The target was a beta-lactamase family protein from Thermosyntropha lipolytica, possibly a single domain of it. Its site was a largely helical, hydrophobic surface edged by loops and a few polar side chains.

Target sequence: MISPSENMQGIMMIGFFIRPVLPRLYTLAVLLEQAGSGRIGLDEDYVLRAEDKYVQGTRVEGSGILKGMKPGKIYSYRELAYLMITASDNVAANIILDRIGFPIVNKNMLKYYFL

The starting binder was a 74-residue minibinder: MKVKFNFKKYKTDEEKIYELFKIYKKAFKEKHGPFDEEELKFVEEILKKIAKVLVEIGKDMGIDDEVEMDLDFL

Co-folded model of the target and the binder:
Amino acid sequence: MISPSENMQGIMMIGFFIRPVLPRLYTLAVLLEQAGSGRIGLDEDYVLRAEDKYVQGTRVEGSGILKGMKPGKIYSYRELAYLMITASDNVAANIILDRIGFPIVNKNMLKYYFL
Amino acid sequence: MKVKFNFKKYKTDEEKIYELFKIYKKAFKEKHGPFDEEELKFVEEILKKIAKVLVEIGKDMGIDDEVEMDLDFL
Repeated sequence: MISPSENMQGIMMIGFFIRPVLPRLYTLAVLLEQAGSGRIGLDEDYVLRAEDKYVQGTRVEGSGILKGMKPGKIYSYRELAYLMITASDNVAANIILDRIGFPIVNKNMLKYYFL
Repeated sequence: MKVKFNFKKYKTDEEKIYELFKIYKKAFKEKHGPFDEEELKFVEEILKKIAKVLVEIGKDMGIDDEVEMDLDFL
């Protein structure tokens, strides 16, 4: 039986060449599903790092709040998921992406980090 | 784009998910559309998942009133 993650990756491979926004939407849905389903410990704490504000040297931008917060502040993954969904917080989204281990599937998927 | 959503306005999780889905679908189609039939099925499936997750997280965090949502993530 194919796991939901494996099936969704197959769908992403089909869609990548039609519209670039569709792979990004799929990646976001996987992040949200894992955050909401308890596969990530939602009460687990994350300590914000200075490097979380950058992806490969590029500053994370957008409307979220975490890009302006001091390193060392503590957020639960529940709070990170809430910020990702309600404030479009790209720093929160990238923290959750790293937690679910998306890079272990395909390094090329890293280009869909939220900037 | 910012929109307001009031969790108190709806009785069931299914109602909340459906209304959020409609908000997301409208915003996404306006921003990225038009879509062909197959693309739209894919988009709708994903937007329903996003709506479901928001309702679940909102319950876990005790959110029971109006929220302003930034839809730029779409």

All structures and binding outcomes here were computed, and none was measured. The model could not place the starting binder on the target with confidence. Each step mutated the binder, working from the best design so far.

Step 1 introduced E30K+F42V+I46M, a charge reversal in helix 1 and two hydrophobic swaps in helix 2, at positions with no assignable contacts. Predicted affinity fell. The variant had no dependable placement either, so contacts could not explain it.

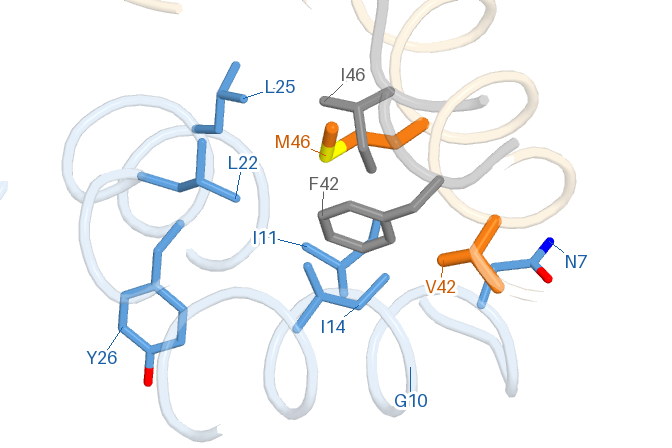
F42V+I46M near target I11, I14, L22 and L25, with old side chains gray, new ones orange and target residues blue. Throughout, dashed lines are the polar contacts of just the one model drawn; some don't hold up in repeat predictions, and the text doesn't count them.

Step 2, E39M+L54Y, replaced an acid and a leucine in helix 2, neither with a known partner. It underperformed the start in silico, and its position on the target remained uncertain.

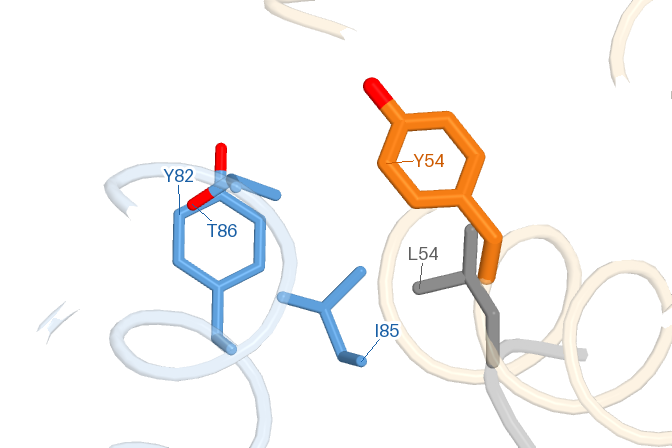
L54Y beside target Y82, I85 and T86.

In step 3, V43P+M61N+F73P removed hydrophobic side chains from helix 2 and the loops of the still unplaced binder. Predicted affinity dropped, and no reliable interface emerged. Proline lacks a backbone NH and may have disrupted the helix.

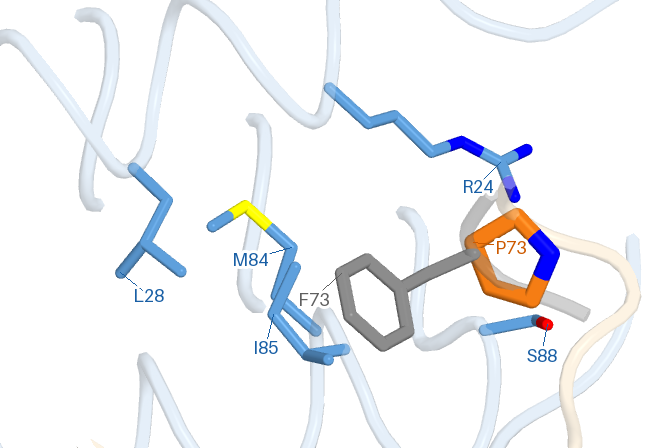
F73P near target R24, L28, I85 and S88.

Step 4 tried Y24F+F42H+I50V across both helices, again without known contacts. This variant also underperformed in silico, with no trustworthy structure to show why.

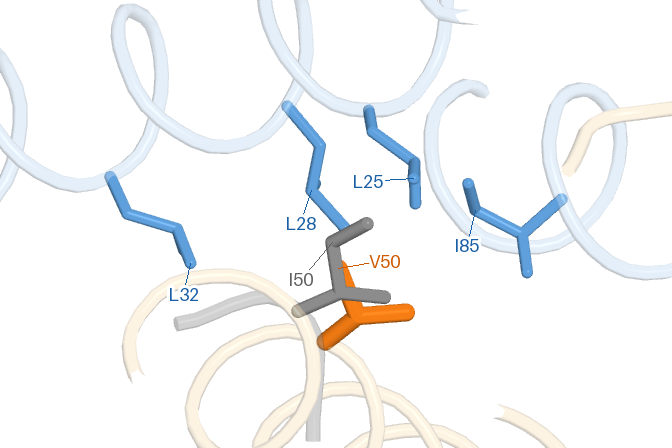
I50V near target L25, L28, L32 and I85.

Step 5 combined V53G in helix 2, D70N in strand 2 and F73W in the following loop, none with established partners. Predicted affinity rose sharply, and V53G+D70N+F73W was carried forward. The binder now had a well-defined placement. Its N70 hydrogen-bonded to target S63 and S88, lay against A87 and paired backbone to backbone with T86. Binder W73 rested on target L25, L28 and S88, made backbone hydrogen bonds to R24 and S88, and donated a hydrogen bond to the I85 backbone. Binder G53 only grazed target L32. Tryptophan offers a broad hydrophobic face plus an NH that phenylalanine lacks, which probably suited this partly polar patch, though no mutation was tested alone.

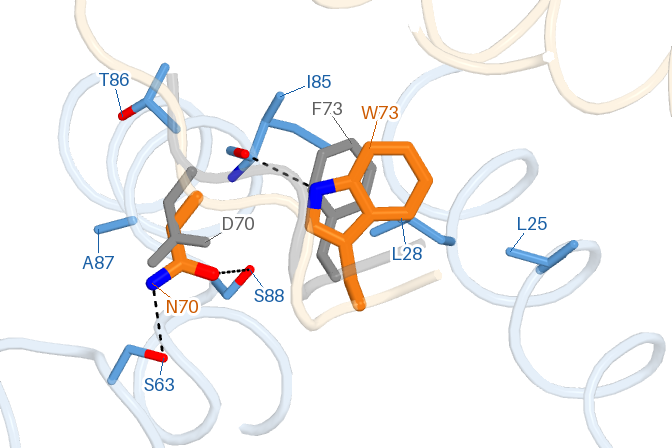
D70N+F73W with target L25, L28, S63 and I85 through S88.

Step 6 was H32T+M69Y+D72S. Binder H32 had leaned on target V21 and made a backbone hydrogen bond to R19, M69 had brushed T86, and D72 had hydrogen-bonded to S63 and, through backbone, S88. The variant underperformed badly in silico and could no longer be placed. The shorter threonine and serine may have fallen short of their partners, or tyrosine may have crowded the strand.

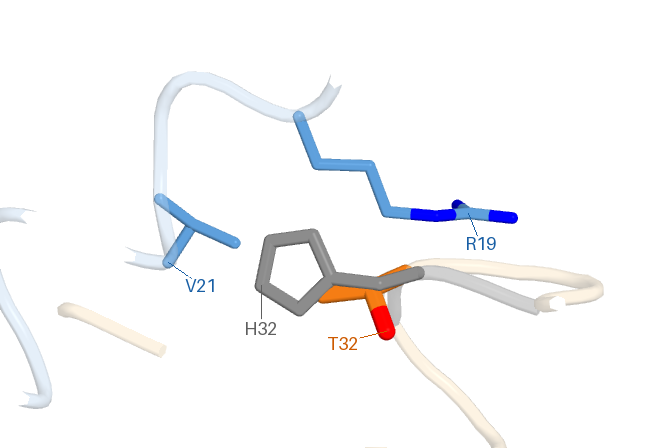
H32T, overlaid on the earlier design's pose, near target R19 and V21.

In step 7, P34A+L54A+V67T altered a loop proline with a backbone hydrogen bond to target R19, a leucine resting on target I85, and a valine just reaching target Y82 and T86. Predicted affinity fell steeply, and the binding mode became uncertain. Lost hydrophobic bulk at 54 and a looser loop were both plausible causes.

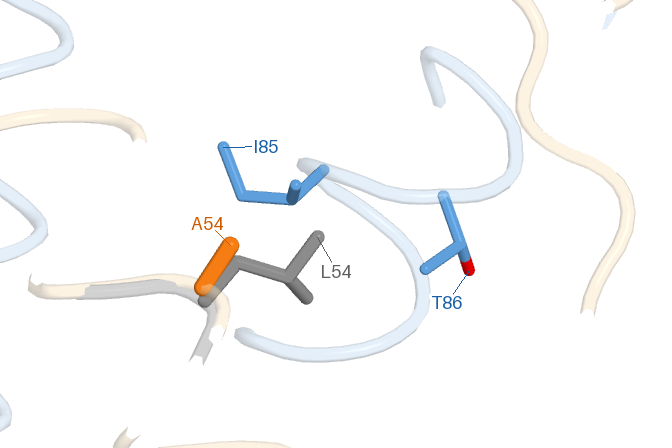
L54A, superimposed on the earlier design's pose, beside target I85 and T86.

Step 8, I46S+M61F, changed the binder's contact with target L25 and a loop methionine lying against target R78 and Y82. It underperformed by a wide margin in silico, leaving no credible interface. Serine is a small, polar partner for leucine, and a rigid ring may not have fitted where methionine could bend.

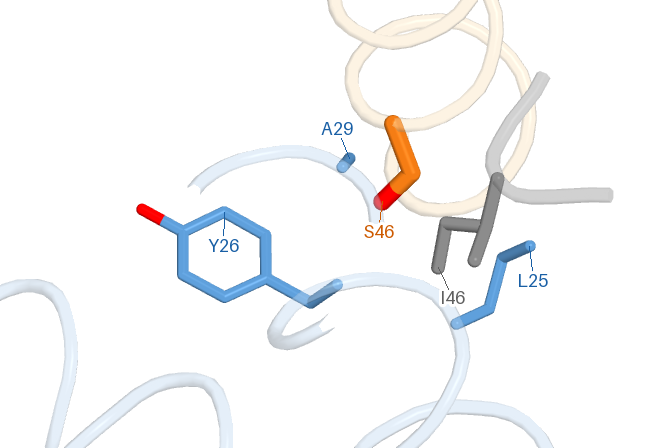
I46S near target L25, Y26 and A29.

Step 9 made I50T+L54G in helix 2, where I50 had nestled against target L28, A29 and L32, and L54 against target I85. Predicted affinity plunged, and the model lost its placement. Both mutations removed nonpolar surface from a greasy contact, and another glycine beside binder G53 probably weakened the helix.

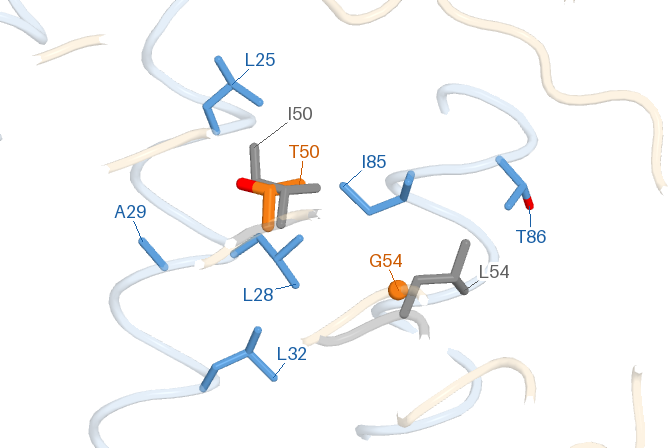
I50T+L54G facing target L28, A29, L32 and I85.

Step 10 brought K49D+N70S. Binder K49 had only skimmed target A29 and E33, whereas N70 was tied to target S63, T86, A87 and S88. The pair strongly underperformed in silico, with no dependable binding mode. Serine may have been too short to replace asparagine's side-chain bonds, and aspartate may have been repelled by target E33.

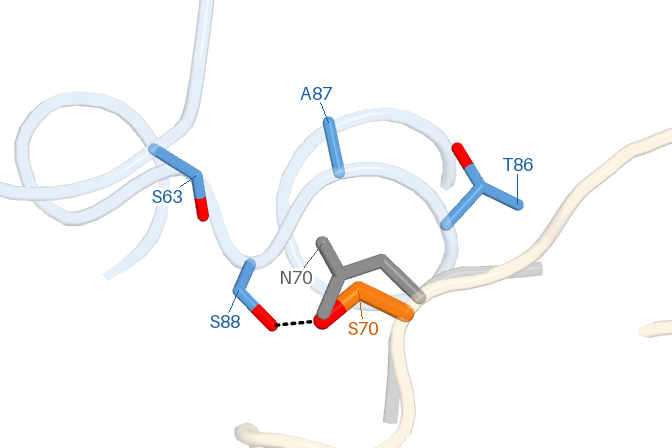
N70S with target S63, T86, A87 and S88.

Step 11 was F35Y+E39N+E68K. Binder F35 and E39 had both lain against target R19, E39 forming a salt bridge, while E68 had grazed target T86. Predicted affinity fell, although the binder stayed docked. Y35 and N39 now met target I18, and K68 remained marginal. Binder I57 and M69 gained packing, but P34 and W73 lost backbone hydrogen bonds to target R19 and R24, and I50 left target L32. Losing the hold on R19 likely contributed.

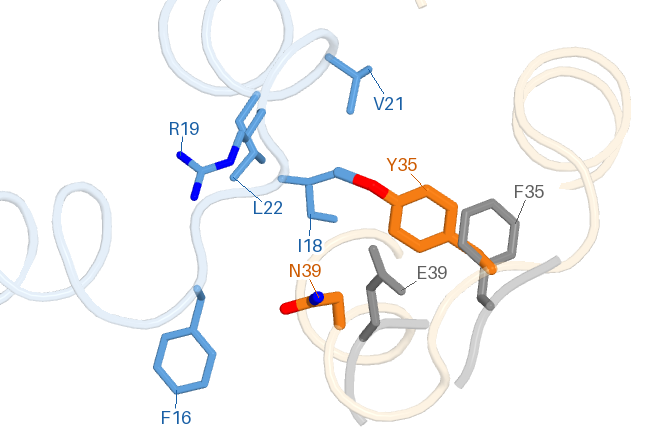
F35Y+E39N near target F16, I18, R19 and V21.

Step 12, E39Q+I50V+L54N, changed that same salt-bridging glutamate and the helix 2 residues covering target L28, A29, L32 and I85. The design underperformed severely in silico and had no reliable placement. Neutralizing the acid, trimming the isoleucine and making position 54 polar could each have loosened the helix's grip.

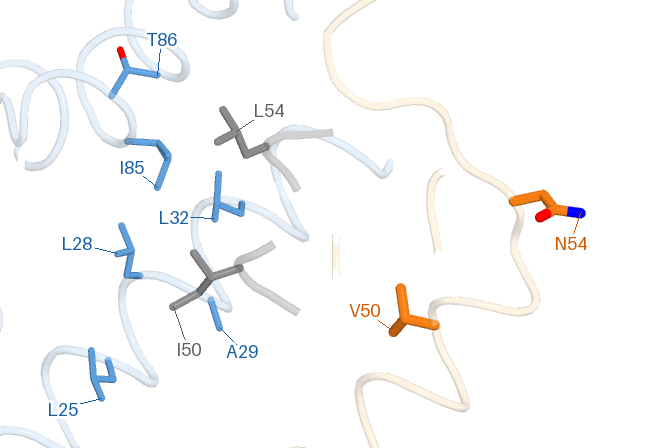
I50V+L54N, laid onto the earlier design's pose, near target L28, L32 and I85.

In step 13, F42V+V43I swapped neighbors in helix 2 that made only glancing contact with target I14 and L22, respectively. Predicted affinity rose, and this became the best design so far. Binder V42 now sat against target I14, while I43 still just reached L22. Binder E56 gained target G36, and M61 traded target R78 for I85. The smaller valine may have let the helix settle closer, but it had also appeared in step 1's decline, so any benefit probably depended on context.

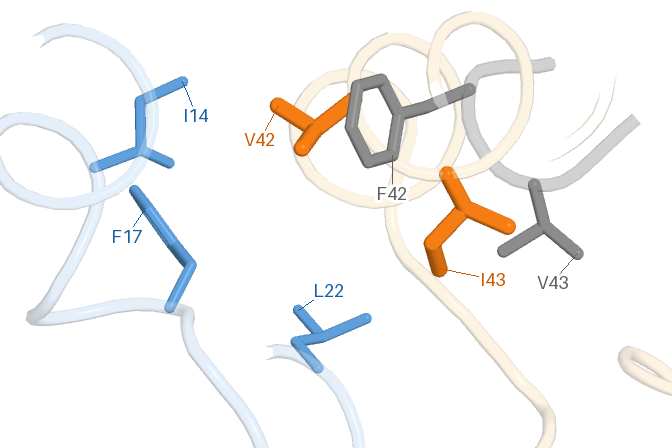
F42V+V43I beside target I14, F17 and L22.

Step 14 tested Y18E+I46M+K49I. Binder Y18 had no lasting target contact, I46 lay on target L25, and K49 skirted target A29 and E33. The variant underperformed in silico. Yet M46 reached target I11, L25, Y26 and A29, and I49 met A29, while E18 stayed clear. Binder I57 and D60 moved onto target R78, but L54 and I57 left target L32, and E56 left G36. Those losses, or an acid replacing tyrosine in helix 1, may have outweighed the added packing.

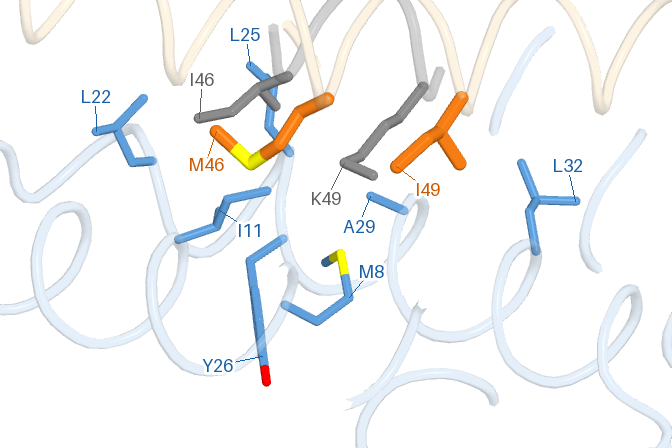
I46M+K49I with target I11, L25, Y26 and A29.

Step 15, V3A+K49I, paired the same lysine replacement near target A29 and E33 with a mutation in strand 1, away from the interface. Predicted affinity declined. Binder I49 pressed against both target residues and I57 gained target G36, while A3 made no steady contact. However, binder M61 lost target I85, and W73 lost a hydrogen bond to target N90. Isoleucine may have been a poor neighbor for the glutamate, or alanine may have weakened the binder's fold.

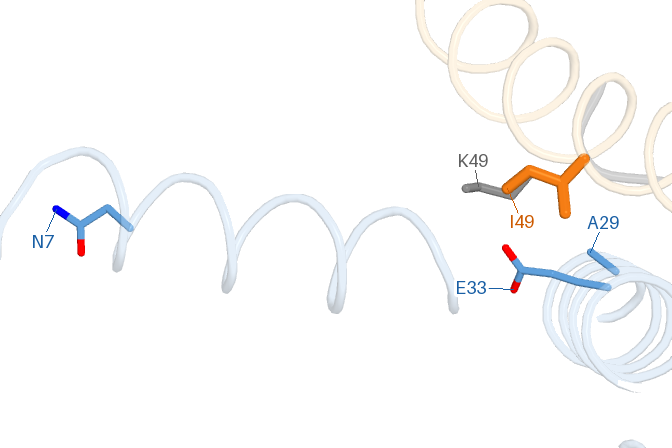
K49I near target N7, A29 and E33.

Step 16 made I46M+L47A+K49I in helix 2, where I46 and L47 both lay against target L25, and K49 remained at the fringe by A29 and E33. It outperformed the best design so far in silico and replaced it. The binder shifted: M46 spanned target I11, I18 and L25, I49 moved onto L25, and A47 kept no steady contact. Binder F28 and H32 gained target I18 and F35 gained F17, while F28 left L25 and H32 left R19 and V21. Since I46M+K49I had been part of a predicted loss in step 14, shrinking L47 may have made room for this arrangement. The absence of Y18E was another difference, however.

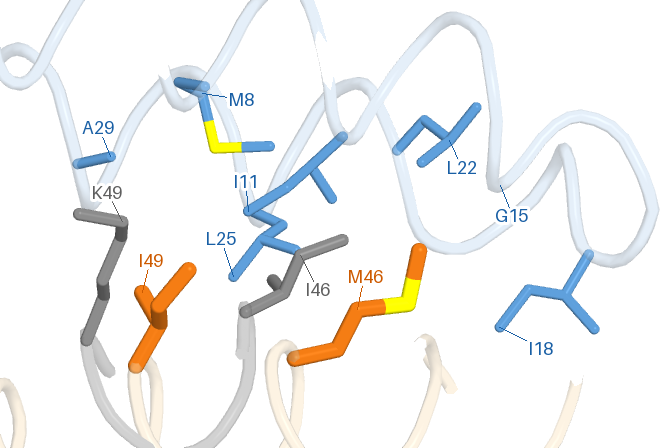
I46M+K49I among target I11, I18, L22 and L25.

Step 17, K29I+D36S, removed charges from helix 1 and the following loop, at positions with no persistent target contact. Predicted affinity held about level, and the mutations were not kept. Neither new residue engaged the target, which probably explained the indifference.

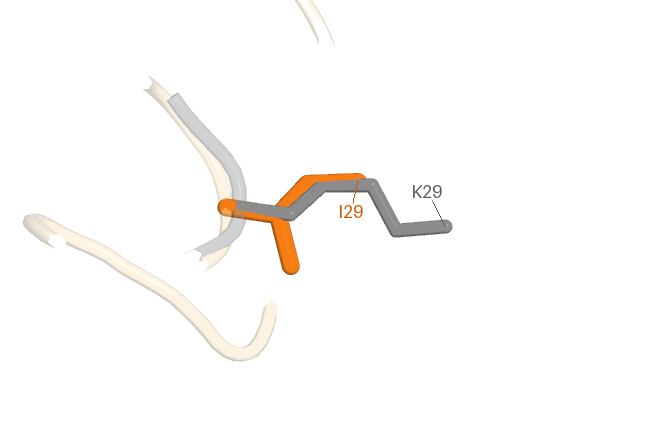
K29I, with no target residue close enough to draw.

Step 18 introduced E39R+E56D+W73Y. Binder E39 had rested on target F17, and E56 had made a backbone hydrogen bond to target R78. W73 had lain against target V21, R24, I85 and S88, hydrogen-bonding to the last two. Predicted affinity fell drastically, and the placement was lost. Tyrosine probably could not reproduce the indole's shape and NH position, though the charge reversal and shorter acid may have contributed.

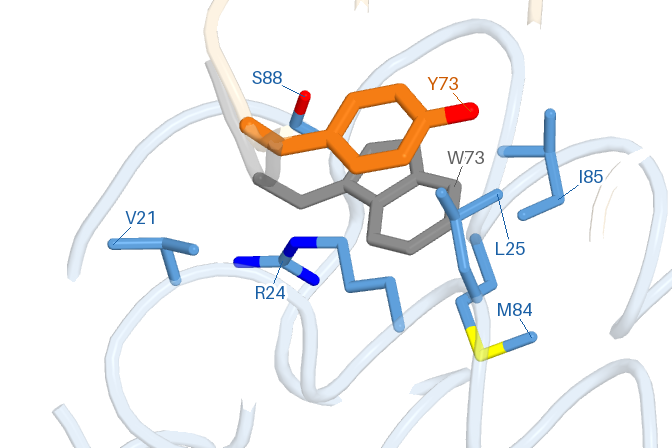
W73Y with target V21, R24, I85 and S88.

The best design overall came from step 16 and carried F42V+V43I+I46M+L47A+K49I+V53G+D70N+F73W. It far outperformed the start in silico, with a confidently modelled interface.

Final sequence: MKVKFNFKKYKTDEEKIYELFKIYKKAFKEKHGPFDEEELKVIEEMAKIIAKGLVEIGKDMGIDDEVEMNLDWL

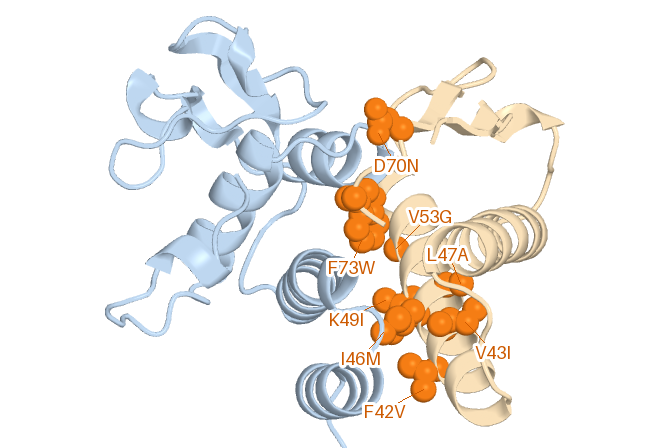
The final complex, with the target pale blue, the binder pale orange and side chains differing from the start as orange spheres.

The predictions favored a binder that combined a polar anchor with a broad hydrophobic face, although mutations always came in groups and individual roles remained inferences. The anchor was binder N70, D72 and W73: hydrogen-bonding side chains and accessible backbone for target S63, T86 and S88, plus an indole beside target V21, R24 and I85.

The hydrophobic face used aliphatic residues at binder 42, 43, 46, 49 and 50 over target I11, I14, F17, I18 and L25, flanked by rings at binder 28, 32 and 35. Binder L54, I57, M61 and I63 supplied nonpolar cover around target Y82. Small residues at binder 47 and 53 accompanied predicted gains, and isoleucine at 49 was favored only in the arrangement that put it on target L25.

The predictions argued against small or polar replacements at binder 46, 50 and 54, serine at 70 or 72, tyrosine at 73 and proline in helix 2. Removing charges away from the interface at 29 and 36 brought no predicted benefit, and extra local packing did not pay when contacts elsewhere slipped.